Interviewer: The target is tRNA 5-hydroxyuridine methyltransferase from Bacillota, at a site where helices and loops mix greasy side chains with charged ones. How does a nanobody cover the first kind without leaving the second short of polar partners?

The target sequence is: MEEYAKANAIPIAQPETMRFIEVLIKSTNAKKVLEIGSAIGYSAISMAMCGASVTTIERDENMLSVVRSNIKKYAFDKRIKVLAGDALSVVENLSGTFDFIFLDAAKGQYPEFLPHLLRLLKDGGILVSDNILYRGMVATDELAIRRKTTIIKRLRAYLDTLCHSDELTTAIVPIGDGAAVSVKKSSNRQ

The starting nanobody is: EVQLLESGGGLVQPGGSLRLSCAASGFTGTPIISSWVRQAPGKGPEWVSGIIVYTGSTYYADSVKGRFTISRDNSKNTLYLQMNSLRAEDTAVYYCARLDRDRDGSYSVYRGQGTLVTVSS

Predicted starting complex, target first:
Amino acid sequence: MEEYAKANAIPIAQPETMRFIEVLIKSTNAKKVLEIGSAIGYSAISMAMCGASVTTIERDENMLSVVRSNIKKYAFDKRIKVLAGDALSVVENLSGTFDFIFLDAAKGQYPEFLPHLLRLLKDGGILVSDNILYRGMVATDELAIRRKTTIIKRLRAYLDTLCHSDELTTAIVPIGDGAAVSVKKSSNRQ
Amino acid sequence: EVQLLESGGGLVQPGGSLRLSCAASGFTGTPIISSWVRQAPGKGPEWVSGIIVYTGSTYYADSVKGRFTISRDNSKNTLYLQMNSLRAEDTAVYYCARLDRDRDGSYSVYRGQGTLVTVSS
Repeated sequence: MEEYAKANAIPIAQPETMRFIEVLIKSTNAKKVLEIGSAIGYSAISMAMCGASVTTIERDENMLSVVRSNIKKYAFDKRIKVLAGDALSVVENLSGTFDFIFLDAAKGQYPEFLPHLLRLLKDGGILVSDNILYRGMVATDELAIRRKTTIIKRLRAYLDTLCHSDELTTAIVPIGDGAAVSVKKSSNRQ
Repeated sequence: EVQLLESGGGLVQPGGSLRLSCAASGFTGTPIISSWVRQAPGKGPEWVSGIIVYTGSTYYADSVKGRFTISRDNSKNTLYLQMNSLRAEDTAVYYCARLDRDRDGSYSVYRGQGTLVTVSS
């Protein structure tokens, strides 16, 4: 008799957000996906079911064990590659390009990720940044909570960079806690 | 105690059909993803089909697309796999797997003991 495995409690992407990602992956036929923020492997497994090859990053050894076990139970060992380490360090040293990047990491770190994600994203590729409205606090000052002011400021700076970037076309989509959807512009000057 | 019990396996001729069931009992959590995984003799496990419970979206491996249909009865907490146009290469032990969100907010993955499907003339 197999004993069930129990994952540590951590947030997973909201159902509305995962449905949106499913639509994006299927409609663009995205094949190579980078995920920042593995959690228990829910989003990685969901994207692999859509037909993608997924690279995901997890630092915590307990969570690495959980993620790898879940991937194995779903027989996605060849479709999902789990990179161990601090996500910023991993993406800094990662090579190649991806069709689709899902950013669902620590919100205060989003500005530091962006230069690396731009490098890793192919021309015409899609970057989805999850939970960018942070329960509405990023969108309006009236909902800001003082204890979270640093995160709010960094998310606002991130959004400002996304929306004013010469390399990206960005839309804010009000699903879940808000998502920023960015498409990398072609560098071709024809 | 939580259990996943697969049933409906057996011997079938090529071109035949089988319907697999996976009955869940003793669960207090909410299923998030349910899937069928198979393992042929002497081979590694292969993901066959899955359903994302929240969205209702269903997905299939290329090897079974058009022949297999995954479905779920929410009221009975039972997962099904309708297998049509069976081929010899579909011979395997079939397992159901599910990821649940427990009441305390934690997540757990469960897999059953499997049911044998043999496709042979």

Designer: We can compare mutants with the best design so far, which I call the reference. All structures and binding effects here are computed predictions, with no laboratory measurement behind them. Numbering runs sequentially along each chain and follows no antibody scheme.

Interviewer: The first mutant combines Y107A, S108R and V109L in the binder's CDR3 loop. Y107 rests against target I12 and I40, and S108 grazes target Y4 and K6. V109 meets target N70 and K73, with a backbone hydrogen bond to K73. Gain, loss or neutral?

Designer: A predicted loss. The mutant has no reliable placement on the target, so I cannot describe new contacts or blame any one substitution.

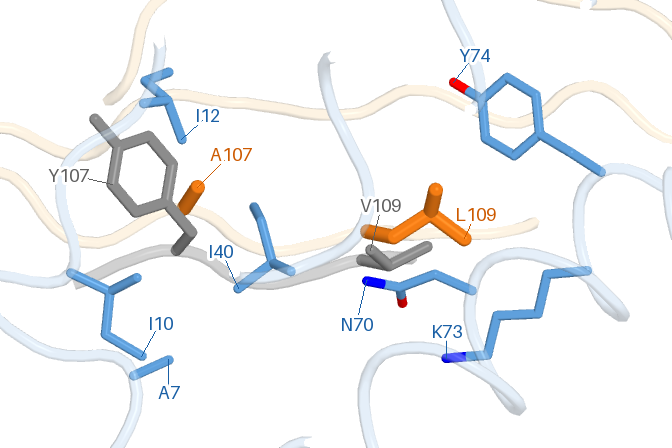
Binder V109L and Y107A near target I12, I40, N70 and K73, with old side chains gray, new ones orange and target residues blue. Only one of the repeated predictions is pictured each time, with dashes for its possible hydrogen bonds; a bond that most other predictions lack is treated as absent in the text.

Interviewer: V109I alone adds a carbon to the side chain beside target N70 and K73. Is binding diminished?

Designer: Yes, it is predicted to be, and no dependable complex emerges. Isoleucine keeps valine's branching next to the backbone, so the extra bulk may fit poorly in this version of the loop.

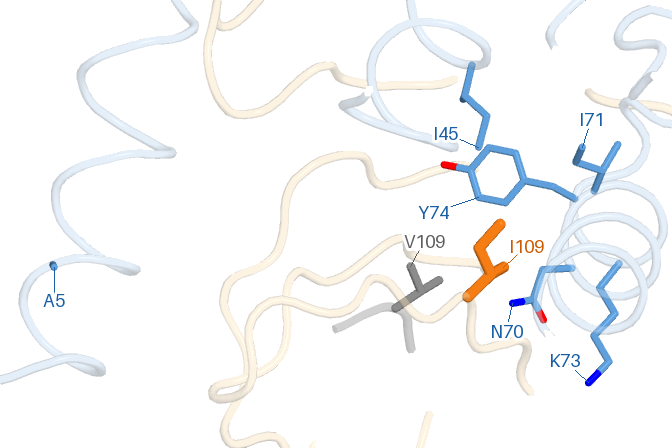
Binder V109I among target N70, I71, K73 and Y74.

Interviewer: Take T55S in CDR2, where threonine leans on target R19, together with S108A near target Y4 and K6, and V109L beside target N70 and K73. Does that improve, impair or maintain binding?

Designer: It likely improves it, and this mutant becomes the reference. Binder S55 hydrogen-bonds to target E22, and A108 sits against target K6. L109 touches target Y4, N70, K73 and Y74, trading the backbone bond to K73 for a backbone pairing with Y4. Binder Y110 also reaches target M1. Closer association with the target's N-terminal segment may help, but the credit belongs to the set.

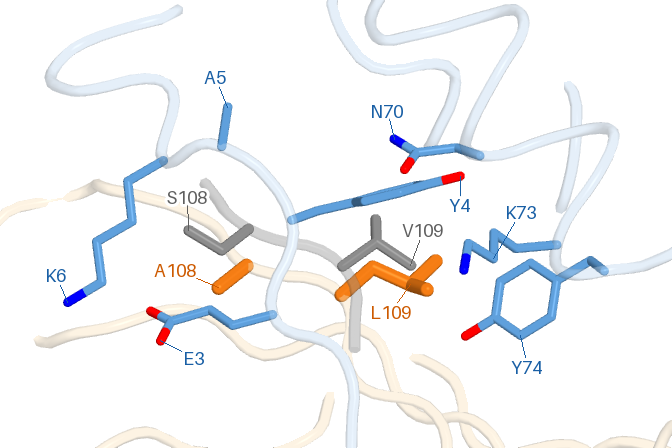
Binder V109L and S108A with target Y4, K6, N70, K73 and Y74.

Interviewer: In CDR3, S106 lies against target N8. Would S106R help or hurt?

Designer: Hurt, and badly, by the prediction. No convincing bound arrangement remains. Perhaps a long, positive side chain cannot be accommodated where the small serine sits.

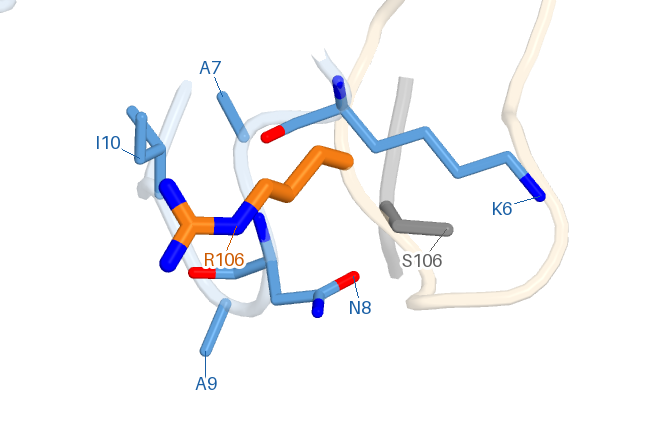
Binder S106R overlaid on the reference pose, near target K6, A7 and N8.

Interviewer: Binder L109 pairs its backbone with target Y4 and also touches N70, K73 and Y74. Is binding preserved, improved or reduced following L109I?

Designer: Sharply reduced in the model. I109 keeps target N70, K73 and Y74 but lets go of Y4, and binder R111 loses its backbone pairing with target E2. Moving the branch closer to the backbone may disturb how this particular loop lies along the target's N-terminal segment.

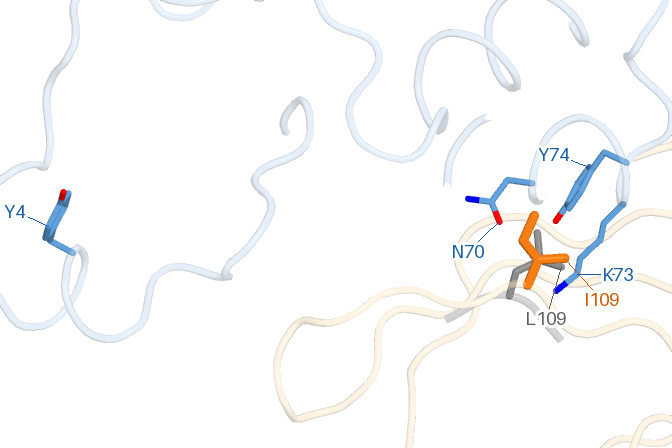
Binder L109I beside target Y4, N70, K73 and Y74.

Interviewer: CDR2 residue I52 nestles against target S46 and M49. How would you label I52F: gain, loss or neutral?

Designer: Neutral, as computed, so the reference stands. F52 keeps both partners and adds target E22 and C50, while binder L99 loses touch with target I40. There seems to be room for a ring, but touching more residues brings no clear advantage.

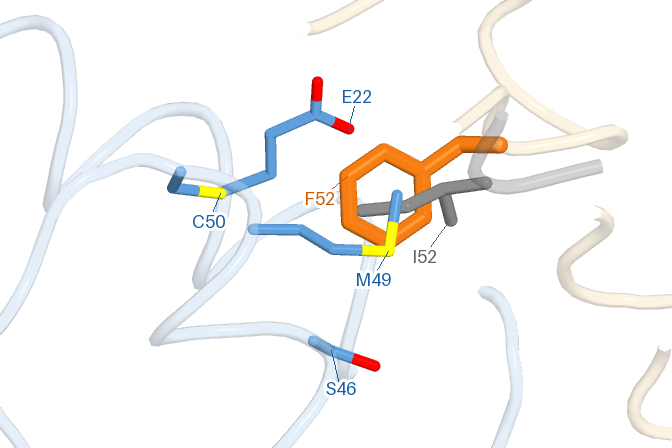
Binder I52F with target E22, S46, M49 and C50.

Interviewer: Now Y59N, R98K and A108G. In CDR2, Y59 hydrogen-bonds to target E22 and K26 and lies against K26, M49 and C50. In CDR3, R98 only brushes target Y74, and A108 meets target K6. Is binding diminished?

Designer: Yes, the predicted drop is large, and the binder's position becomes uncertain. Asparagine lacks tyrosine's reach and broad ring, which makes Y59N a plausible cause, though the other substitutions may contribute.

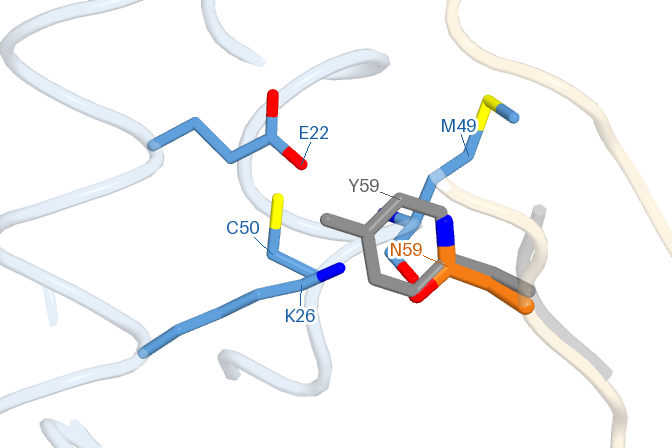
Binder Y59N with target E22, K26, M49 and C50.

Interviewer: Y59R alone replaces that same tyrosine facing target E22, K26, M49 and C50. What is your estimate?

Designer: It likely impairs binding severely, with no trustworthy pose. Arginine could in principle pair with target E22, but it would also bring positive charge near K26. I infer that an uncharged ring with a polar tip suits this mixed patch better.

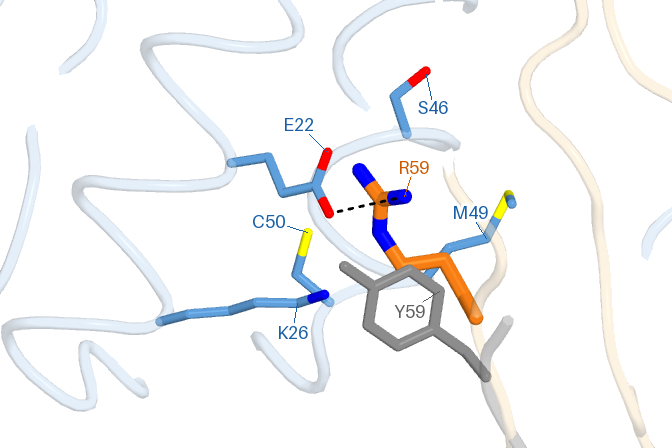
Binder Y59R near target E22, K26, M49 and C50.

Interviewer: Back at binder I52, against target S46 and M49, would I52L help or hurt?

Designer: It is expected to help, and L52 joins the reference. Leucine touches the same residues, so the contacts do not explain the gain. Its different branching may simply fit more comfortably.

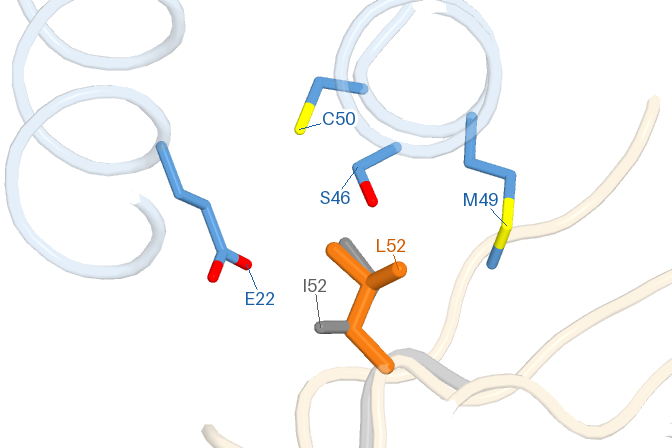
Binder I52L beside target S46 and M49.

Interviewer: CDR2 residue G50 makes only glancing contact with target M49. Is binding preserved, improved or reduced after G50A?

Designer: Greatly reduced in the prediction, with no credible complex. Alanine adds just a methyl group, so space may be very tight, or the backbone may need glycine's freedom.

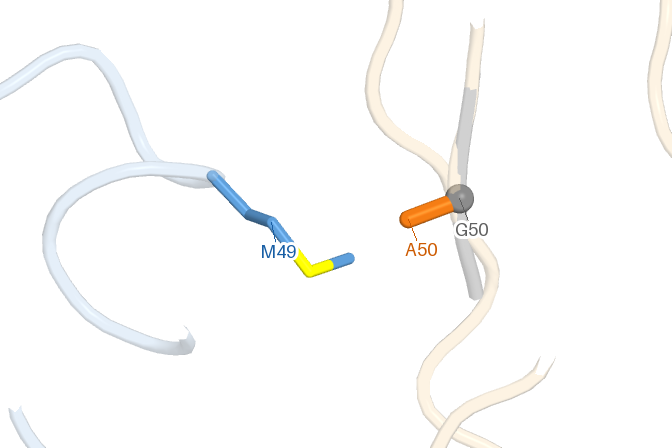
Binder G50A overlaid on the reference pose beside target M49.

Interviewer: Consider Y54M, Y59G and Y107I. CDR2 residue Y54 touches target P15, M18, R19 and Y42, with a backbone hydrogen bond to R19. Y59 bonds to target E22 and covers K26, M49 and C50. Y107 meets target I12 and I40 and pairs its backbone with A7. Gain, loss or neutral?

Designer: A large computed loss, without a reliable pose. Removing these rings together probably strips away much of the packing surface, but their shares cannot be separated.

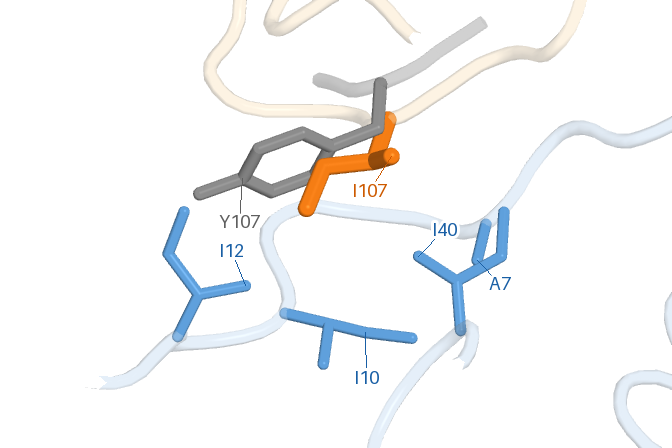
Binder Y107I near target A7, I10, I12 and I40.

Interviewer: G50Y, S57D and Y59F all fall in CDR2. G50 skims target M49, S57 and Y59 both hydrogen-bond to target E22, and Y59 also covers target K26, M49 and C50. Is binding diminished?

Designer: Yes, heavily, according to the prediction, and no placement is convincing. Each substitution is suspect. Tyrosine goes where even alanine fares poorly, aspartate brings negative charge toward target E22, and phenylalanine lacks the hydrogen-bonding hydroxyl.

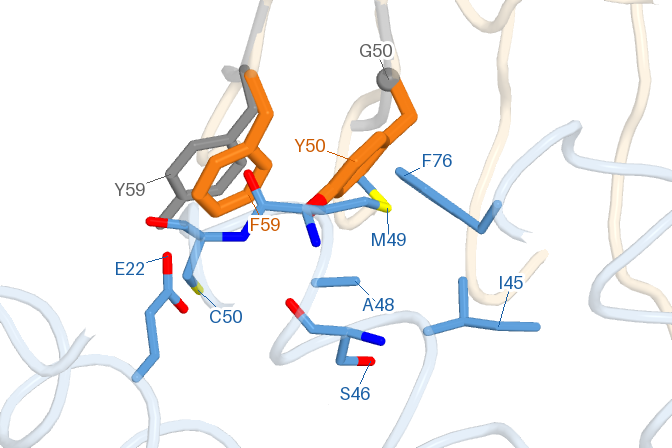
Binder Y59F and G50Y overlaid on the reference pose, with target E22, M49, C50 and F76.

Interviewer: What do you estimate for Y107N, A108R and L109I? Y107 contacts target A7, I12 and I40, A108 touches target K6, and L109 meets target Y4, N70, K73 and Y74.

Designer: They likely maintain binding, and the reference is unchanged. N107 keeps target I12 and I40 without the A7 pairing, and R108 has no lasting partner. I109 loses target Y4 but gains a backbone bond to K73. Elsewhere, binder Y54 gains target S46, binder V2 and L4 leave target M1, and S55 leaves target R19. Since L109I alone is so costly in the earlier reference, its effect appears to depend on the surrounding sequence.

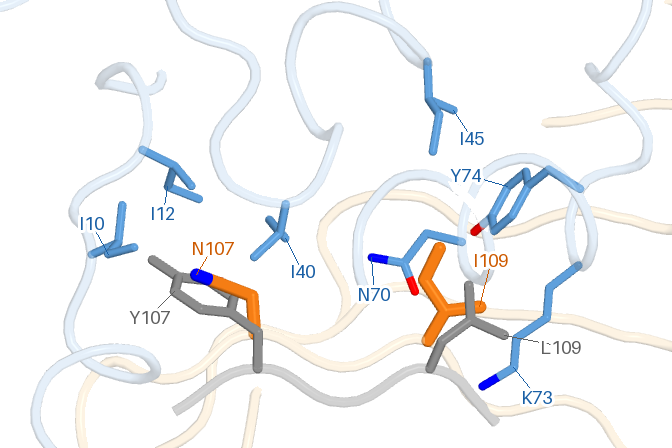
Binder L109I and Y107N with target I12, I40, N70, K73 and Y74.

Interviewer: Next come Y54R, S57Y and G105N. Y54 lies among target P15, M18, R19 and Y42, S57 bonds to target E22, and G105 in CDR3 lightly brushes target A7, A9 and I10. Preserved, improved or reduced?

Designer: Predicted binding is much reduced, and there is no dependable structure to inspect. Arginine near target R19 could be repelled, and tyrosine could crowd target E22, but neither idea is tested separately.

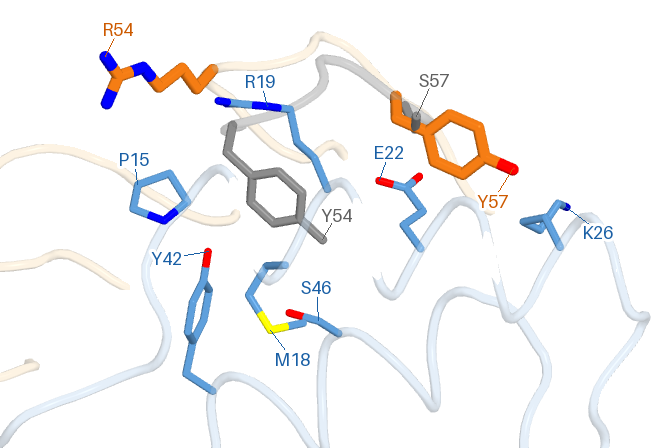
Binder Y54R and S57Y overlaid on the reference pose, near target P15, R19, E22 and Y42.

Interviewer: Would L52I, S57D and Y110F help or hurt? L52 touches target S46 and M49, S57 bonds to target E22, and Y110 in CDR3 rests on target M1 and E3.

Designer: They are expected to hurt greatly, leaving the bound arrangement unresolved. L52I undoes an earlier gain, and S57D again puts an acid by target E22. Repulsion would fit both mutants carrying D57, although both have other changes.

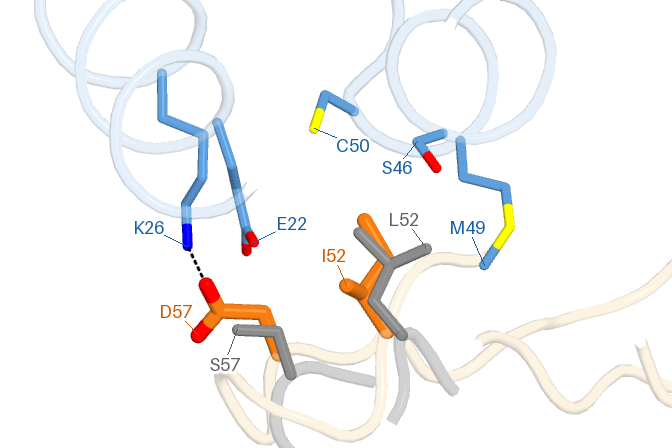
Binder L52I and S57D with target E22, K26, S46 and M49.

Interviewer: Take D102Y, Y107A and L109V in CDR3. D102 has no stable target partner. Y107 touches target I12 and I40 and pairs with the A7 backbone, while L109 pairs with target Y4 and meets N70, K73 and Y74. Gain, loss or neutral?

Designer: A predicted gain, and all three enter the reference. Y102 still has no stable partner, and A107 keeps target I12 and I40. V109 keeps target N70, K73 and Y74, with a backbone bond to K73. The pairings with target A7 and Y4 disappear, as do the contacts of binder V2 and L4 with target M1 and of binder P45 with target A75.

In exchange, binder I33 reaches target S46, Y54 hydrogen-bonds to that serine, and binder R101 hydrogen-bonds to the backbone of target A13. The smaller side chains may let the binder settle differently, though no substitution is isolated.

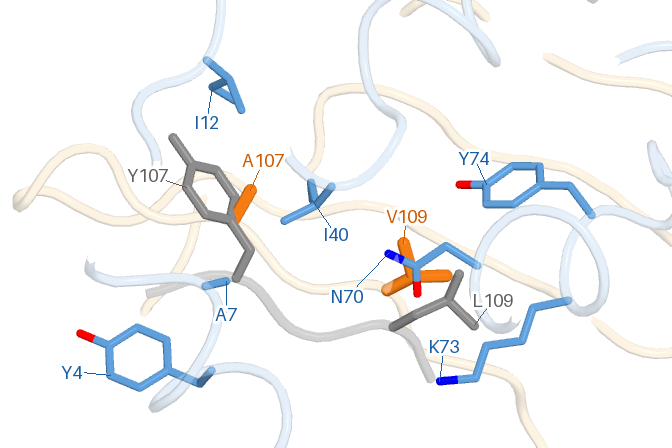
Binder L109V and Y107A with target Y4, A7, I12, I40, K73 and Y74.

Interviewer: A97E, R101T and Y102R also lie in CDR3. A97 sits against target Y74, R101 touches target I12 and P15 and bonds to A13, and Y102 has no consistent contact. Is binding diminished?

Designer: Yes, steeply, in the model. E97 touches target K73 instead of Y74, T101 merely grazes target I12, and R102 finds no steady partner. Binder I33 loses target S46 and its backbone bond to Y74, and L52 loses a contact with target E22. Binder P45, W47 and Y59 gain contacts with target A75, Y74 and E22, respectively, without making up the difference. Putting a charge beside the target's aromatic ring and losing arginine's reach are both plausible causes.

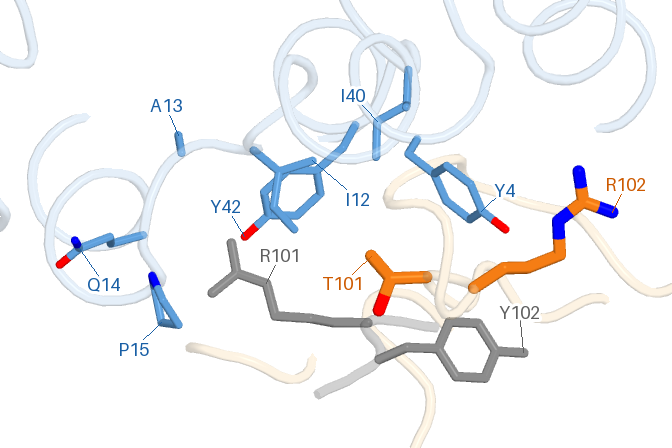
Binder R101T and Y102R with target I12, A13, Q14 and P15.

Interviewer: Which design comes out best overall?

Designer: The reference carrying I52L, T55S, D102Y, Y107A and S108A, with position 109 back at its starting valine. It ranks far above the start in predicted binding, and its interface is modelled with confidence.

Its sequence is: EVQLLESGGGLVQPGGSLRLSCAASGFTGTPIISSWVRQAPGKGPEWVSGILVYSGSTYYADSVKGRFTISRDNSKNTLYLQMNSLRAEDTAVYYCARLDRYRDGSAAVYRGQGTLVTVSS

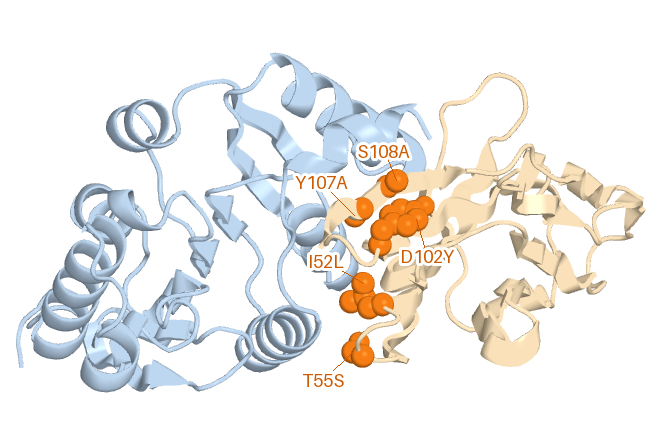
The whole final complex, with the target pale blue, the binder pale orange and side chains that differ from the start as orange spheres.

Interviewer: What does this target want from a binder?

Designer: The predictions favor a largely hydrophobic cover over target Y42, M49 and Y74, supplied by binder I32 and I33 in CDR1, framework V37 and W47, and A97 and L99 in CDR3. In CDR2 they favor glycine at 50, leucine at 52 and tyrosine at 59, each supported by a single substitution. Binder S55, S57 and Y59 offer hydrogen bonds to target E22, while Y54 spreads across target P15, M18, R19 and Y42.

In CDR3, the favored combination has R101 reaching the backbone of target A13, a small A107 against target I12 and I40, and V109 beside target K73 and Y74. That evidence comes mostly from grouped changes, and the preferred aliphatic residue at 109 seems to vary with context.

The predictions argue against enlarging binder G50 or putting arginine at 59 or 106. More tentatively, they discourage acids at 57 and 97 and the removal of Y54 or R101.